# A helical minibinder against the tail terminator

The surface this binder covers on the tail terminator protein is built mostly from loops, with a few strand residues alongside. It mixes hydrophobic side chains with charged ones and exposed backbone.

Target sequence: MTEYEYPPGVQVIIQHLKTIGFEVRNERPPESPLPFATVHRVGGGEDEAGITDEGRYAILVFGSSQEEVDTATQKVVRRMKKLAFAGQEKVIIGGKAYFADGARKREERPIDNLDNAIPRRFFGTSLMYDVPMRIVAA

Starting binder: DRARDLYNQLRDALRNNADPETVIKLLKRLVKAFKDSIDSGRPISHRKLHRLFKIAFKKYGKKYKPELFEIYDEFLKAIQ

This is the structural model for those sequences.
């Protein structure tokens, strides 16, 4: 009998985003280069059927200028759209395949008051995504 | 083509609250046709099938969870 488990959702999204040309992690180490993005699970739960993790994720994008943040954010948004395409992109971690069954952007807003220095040197955008992920064999 | 016809039949059966035995038979046939479509290079979207499984589990899972899960397990193995 096959045992199933819910996918490691934050790591799946991080792995998917590794191709966008800057660091994406679950936290930003001190003094890491910009642009930089973080991924956090901020909500959700199992579907009624118990075969899908209905996770909600925050993706925070940081940069040294508004232009840099906007450019980096566009790369994240474009890459996240591939999780929603019929192309059915697998995300491979340690030789194991994971599938997102959608990726829906729910919010995009600036992160206010990151740096009060004049001129301002630290900028951010907050993205919110619903990313359902089916169970996988353990 | 065969998989698409079965997909449409199952979708309609679920929308019309068909009896569980009919849904289970259609799911079994659909998974077989899906596996054959992978071999031919023209697969139906596995996301669409997953959505139908979610609906079937919601409507019939209280009584028929073991039967539905057996078919779902076969589906998941086919897409690995």
């Amino acid at each position: 009998m096959t045992e199933y488990e819910y996918p490691p959702g934050v790591q799946v999204i991080i792995q998917h985003l590794k191709t966008i040309g800057f660091e994406v992690r679950n936290e930003r180490p001190p003094e890491s280069p910009l642009p930089f993005a973080t991924v956090h699970r901020v909500g959700g739960g199992e579907d009624e059927a118990g075969i899908t993790d209905e996770g909600r994720y925050a993706i925070l994008v940081f940069g040294s200028s508004q232009e840099e943040v906007d450019t980096a954010t566009q790369k994240v948004v474009r890459r996240m759209k591939k999780l929603a395409f019929a192309g059915q992109e697998k995300v491979i971690i340690g030789g194991k395949a994971y599938f997102a069954d959608g990726a829906r952007k729910r919010e995009e807003r600036p992160i206010d008051n990151l740096d009060n220095a004049i001129p301002r040197r630290f900028f951010g955008t907050s993205l919110m995504y619903d990313v359902p992920m089916r169970i996988v064999a353990a | 083509d065969r998989a698409r016809d079965l997909y449409n039949q199952l979708r309609d059966a679920l929308r019309n609250n068909a009896d569980p035995e009919t849904v289970i038979k259609l799911l079994k046939r659909l998974v077989k046709a899906f596996k054959d479509s992978i071999d031919s290079g023209r697969p139906i979207s596995h996301r669409k099938l997953h959505r139908l499984f979610k609906i079937a589990f919601k409507k019939y899972g209280k009584k028929y969870k073991p039967e539905l899960f057996e078919i779902y397990d076969e589906f998941l193995k086919a897409i690995q």

The binder meets this surface with its third helix. One end of the contact strip faces target F99, D101 and R134, the middle crosses the target loop around I51, and the later turns reach target T2, Y4 and I135 before returning to F99.

All structures and outcomes here come from computation, and none from an experiment. Every change is to the binder, and each variant is built on and compared with the reference, the best design so far.

## The two ends of the contact strip

The first variant combines P20A and L76M. Binder P20, in helix 2, has no lasting target contact, while L76 rests on target Y4. Computationally, this binder binds far better than the start, and it becomes the reference. M76 now lies against target F99 and R134, and the backbone of binder I79 gains a hydrogen bond to target K90. Flexible methionine may reach this patch more easily, though removing a proline could also steady helix 2.

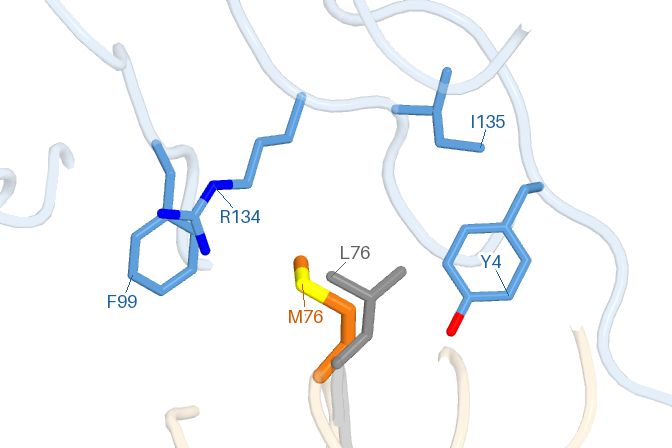
L76M near target Y4, F99 and R134, with the old side chain gray, the new one orange and target residues blue. Throughout, dashed lines are the polar contacts of just the one model drawn; a bond that most other predictions lack is treated as absent in the text.

Next come R47K and K65R. Binder R47 hydrogen-bonds to the backbone of target A84 and D101, and K65 has no stable partner. Predicted affinity improves, and both changes are kept. K47 retains only the D101 contacts, while R65 bonds to the backbone of target A49 and G50. Arginine's several hydrogen-bond donors suit exposed backbone, so this new anchor may account for the gain.

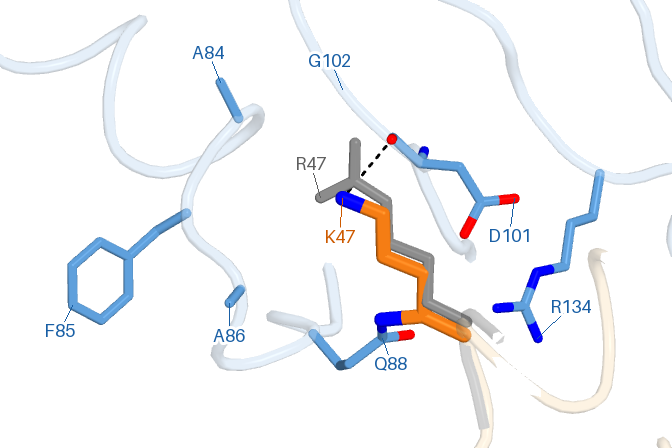
R47K beside target A84, D101 and R134.

K47I and D73K replace the lysine bonded to target D101 and an aspartate bonded to target T2 and Y4. The modelled interface binds worse, so the reference stays. I47 touches target A84 instead, K73 merely leans on Y4, and binder K77 loses its bond to T2. Lost hydrogen bonds at both sites are the likely cost.

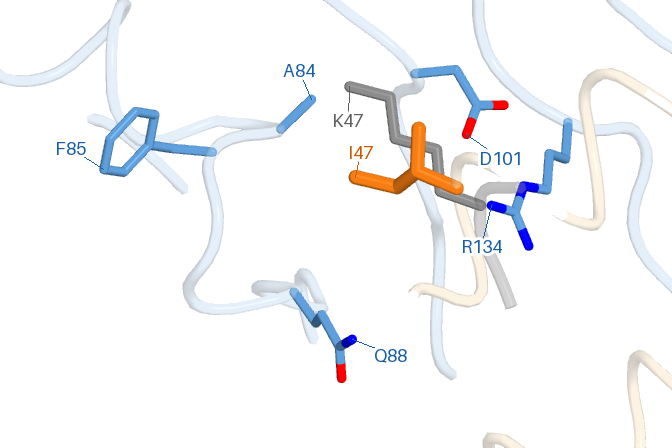
K47I near target A84 and D101.

## The acidic loop and its neighbors

K54A removes a lysine that forms salt bridges with target D47 and E54, and F69Y alters a ring lying on target Y4 and I135. With these changes, binding would probably be severely compromised. A54 keeps only its contact with target I51, while Y69 touches target M1 and Y4. Leaving the acids without their partner is a plausible cause, although the tyrosine may contribute.

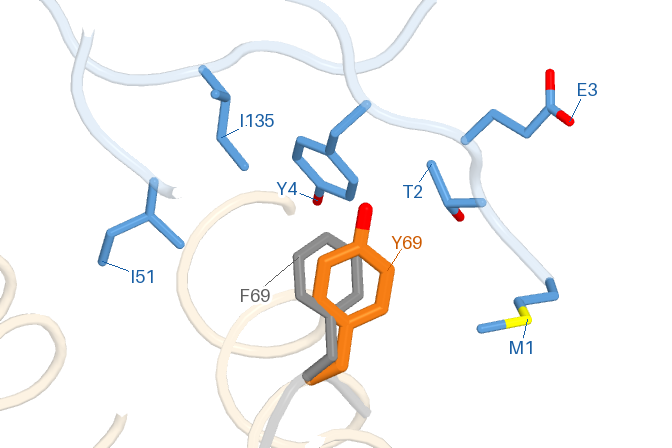
F69Y among target M1, Y4 and I135.

The next variant carries H46Y and K54H. Binder H46 hydrogen-bonds to target Q88 and R134, and K54 again starts with its salt bridges. In the prediction, it compares very unfavorably with the reference. Y46 only rests on target F99, and H54 hydrogen-bonds to target D47 without forming a salt bridge. Short, mostly neutral histidine seems a poor substitute for lysine, but the lost bonds at binder position 46 could matter as much.

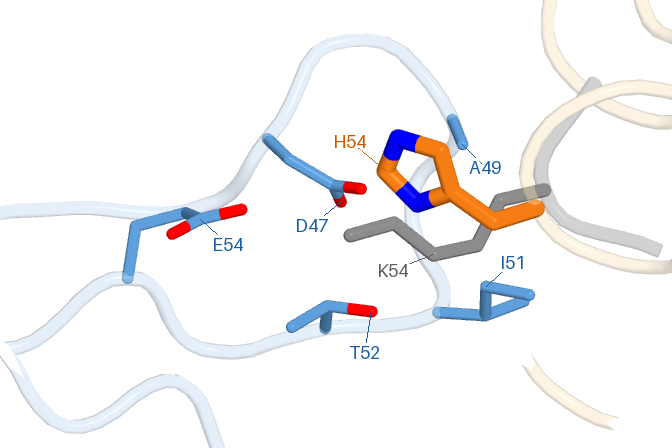
K54H facing target D47, A49 and E54.

K54R changes the same lysine, together with I79W at a binder residue lying on target F99. Predicted affinity falls, and neither is kept. R54 preserves both salt bridges and adds a bond to target T52, while W79 keeps F99 and reaches target G87. These contacts do not explain the loss, though either larger side chain may fit awkwardly.

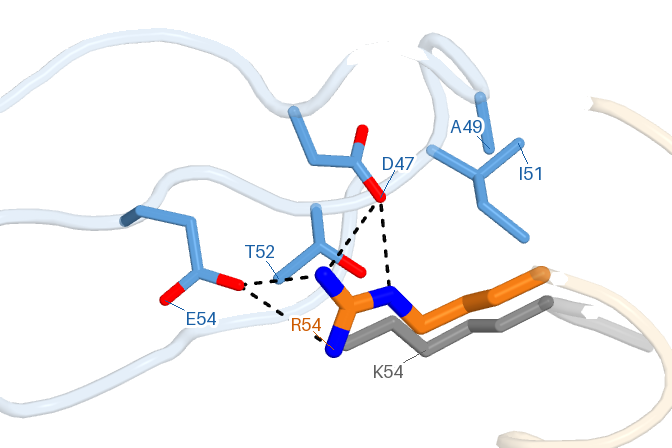
K54R beside target D47, T52 and E54.

## Around target Y4 and R134

F69M, made alone, replaces the binder ring on target Y4 and I135. The computed interface binds better, and this becomes the reference. M69 keeps Y4 but gives up I135, so the gain is not evident from the contacts. A flexible hydrophobic chain may settle against Y4 more comfortably than a rigid ring.

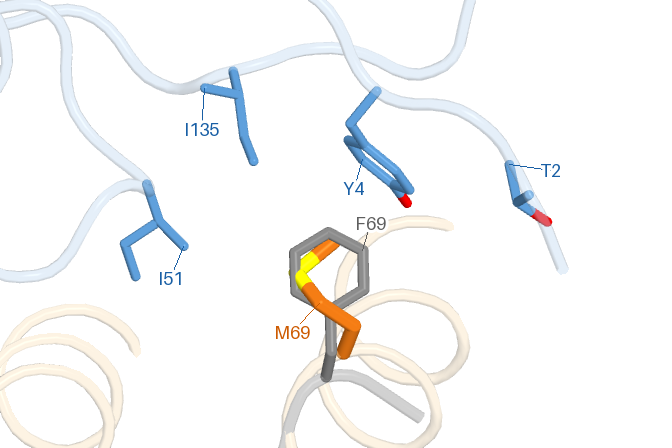
F69M near target Y4 and I135.

F75W enlarges a binder residue that only grazes target R134. Binding would probably suffer, so the reference holds. W75 comes no closer to engaging R134, while binder H46 loses target F99 and binder Y72 loses target I135. The extra bulk may unsettle neighboring contacts.

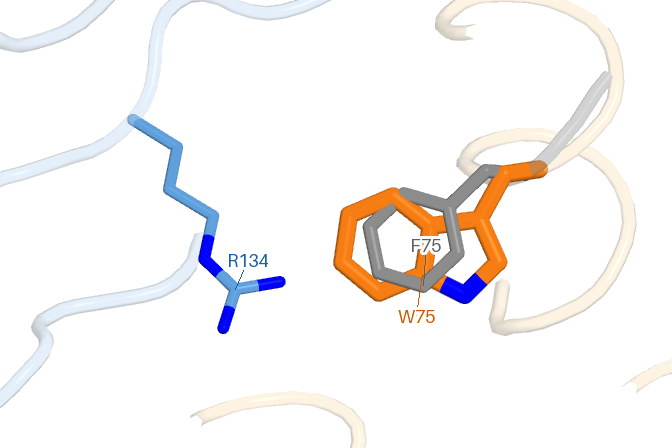
F75W beside target R134.

## Across target I51 and out to the edges

F57V shortens a binder side chain covering target A49 and I51, and F75Y adds a hydroxyl near target R134. Computationally, the pair fares much worse than the reference. Y75 gains a hydrogen bond to R134, but both V57 and binder Y72 lose touch with I51. Uncovering that hydrophobic residue probably outweighs the new bond.

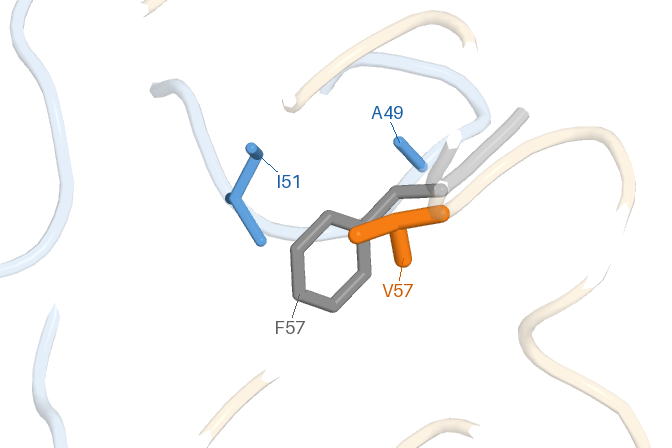
F57V over target A49 and I51.

D36A changes a helix 2 residue with no regular target contact, and H50Y replaces a histidine lying on target I51 and R134. Predicted affinity is essentially unaltered, and neither is adopted. Y50 keeps both contacts, touches target D101, and hydrogen-bonds to target T52 and the I51 backbone. Binder Y72 meanwhile loses I51, which may offset the additions.

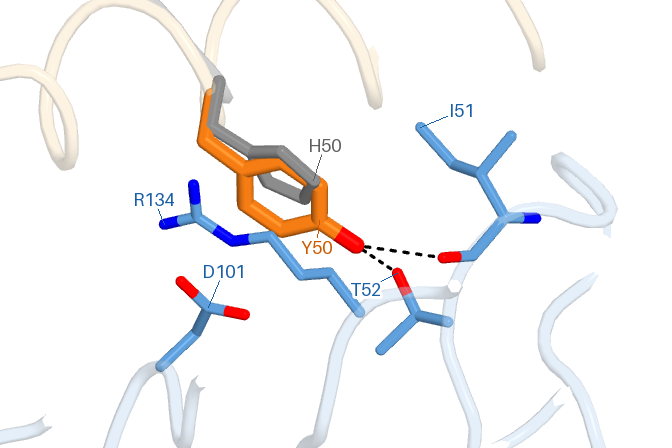
H50Y among target I51, T52, D101 and R134.

M76F and K77M alter the methionine on target F99 and R134 and a lysine that just brushes target T2. The modelled interface binds about as well, leaving the reference in place. F76 moves over to target Y4, V136 and A137, while M77 remains peripheral. Binder position 76 apparently can trade one patch for another.

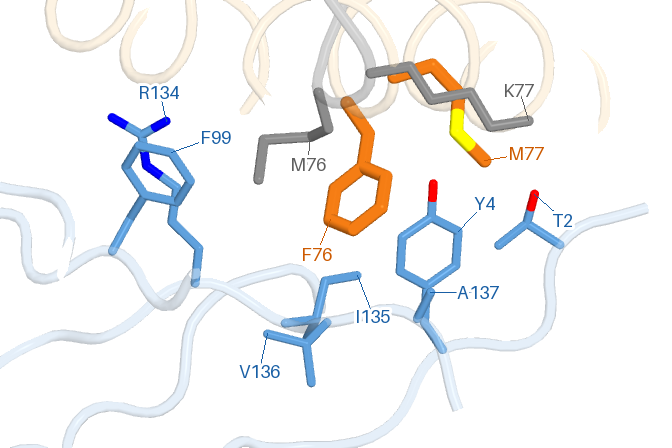
M76F and K77M near target T2, Y4, F99, R134 and V136.

H50Q and M69V change binder residues resting on target I51 and R134, and on target Y4, respectively. Binding would probably be much weaker, and the variant is dropped. Q50 holds only R134, V69 touches target M1 and Y4, and binder Y72 comes off I51. Reduced cover of I51 may again be responsible, though valine is also a poor helix former.

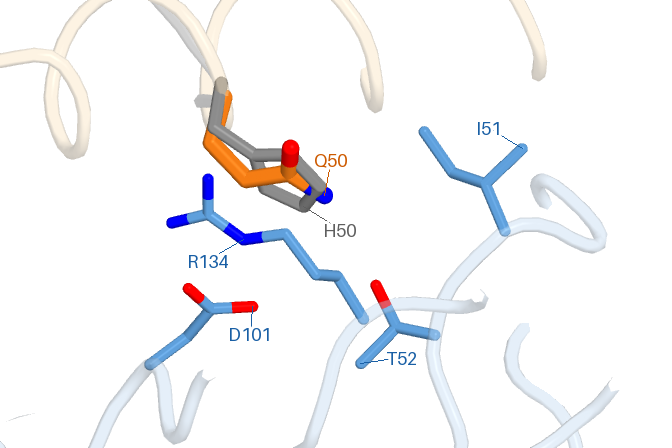
H50Q near target I51 and R134.

H50W and F57I replace two binder rings that both contact target I51. Computed binding compares very unfavorably with the reference. W50 leaves I51 and lies on target T52, D101 and R134, while I57 retains target A49 and I51. Tryptophan may be too large, or branched isoleucine may cover the loop less well than a flat ring.

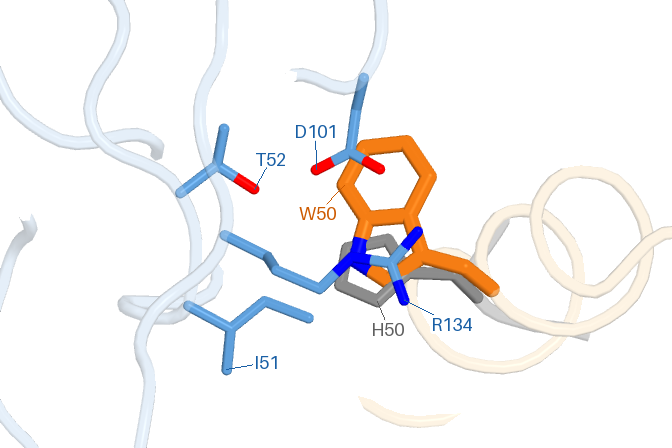
H50W among target I51, T52, D101 and R134.

K54V replaces the lysine paired with target E54, and D73E lengthens the aspartate bonded to target T2 and Y4. Predicted affinity declines, so both are discarded. V54 touches target A49 and I51 without a salt bridge, E73 bonds only to T2, and binder K58 loses its salt bridge to target E48. Hydrophobic contact seems not to repay these polar losses.

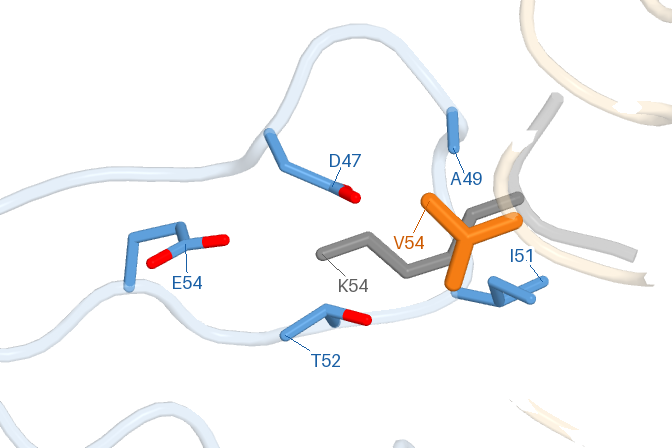
K54V near target A49, I51 and E54.

F53L changes a binder residue at the fringe of target I51, and F57W enlarges the ring on target A49 and I51. The interface is predicted to bind far worse. Both new residues keep their predecessors' contacts, so the cause is unclear. Tryptophan could crowd the loop, or F53 could be supporting the binder's own fold.

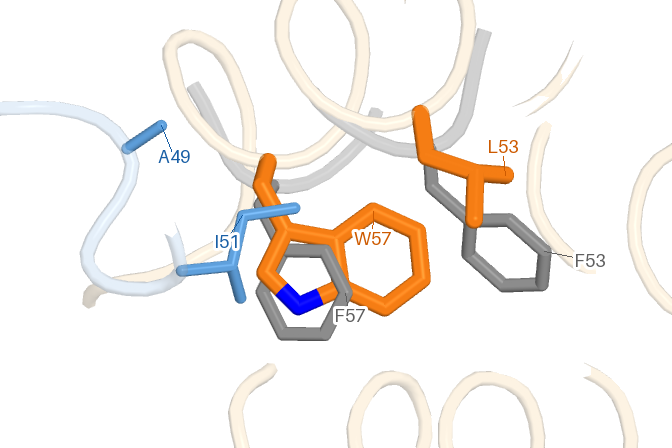
F53L and F57W beside target A49 and I51.

H46Y and K47Y replace a histidine that touches target E89 and F99 and bonds to target R134, and a lysine resting on target D101. Binding would probably be greatly compromised. Y46 contacts only target Q88, and Y47 lies on target G87 and D101. As with the earlier H46Y, the R134 bond disappears, which suggests that it matters, although neither variant isolates it.

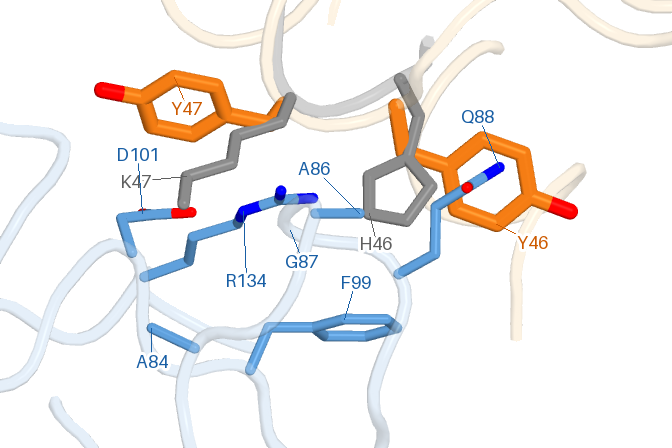
H46Y and K47Y near target Q88, F99, D101 and R134.

## What the surface asks of a binder

The best design carries P20A, R47K, K65R, F69M and L76M. It is predicted to bind far better than the start, with a confidently modelled interface.

Final binder: DRARDLYNQLRDALRNNADAETVIKLLKRLVKAFKDSIDSGRPISHKKLHRLFKIAFKKYGKKYRPELMEIYDEFMKAIQ

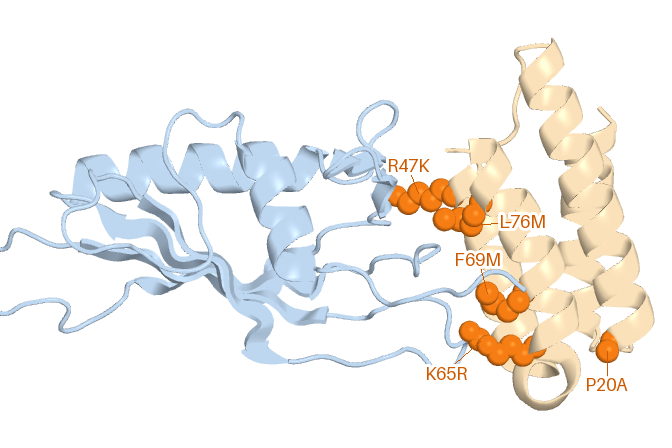
The final complex, with the target pale blue, the binder pale orange and side chains that differ from the start as orange spheres.

The predictions favor covering target I51 with rings: F57, Y72 and histidine, or perhaps tyrosine, at binder position 50. Along the same target loop they favor positive side chains, with binder K54 and K58 meeting target E54 and E48, and R65 bonding to backbone.

On the flanks, they favor flexible hydrophobic residues, with binder M69 on target Y4, and M76 and I79 on target F99. Polar partners complete the interface: binder H46 for target R134, K47 for target D101, and D73 for target T2 and Y4.

Most changes came in pairs, so individual blame is tentative. Still, the predictions argue against removing the charge at binder position 54, giving up the hydrogen bonds at 46 or 73, replacing F57, or introducing tryptophan at 50, 75 or 79.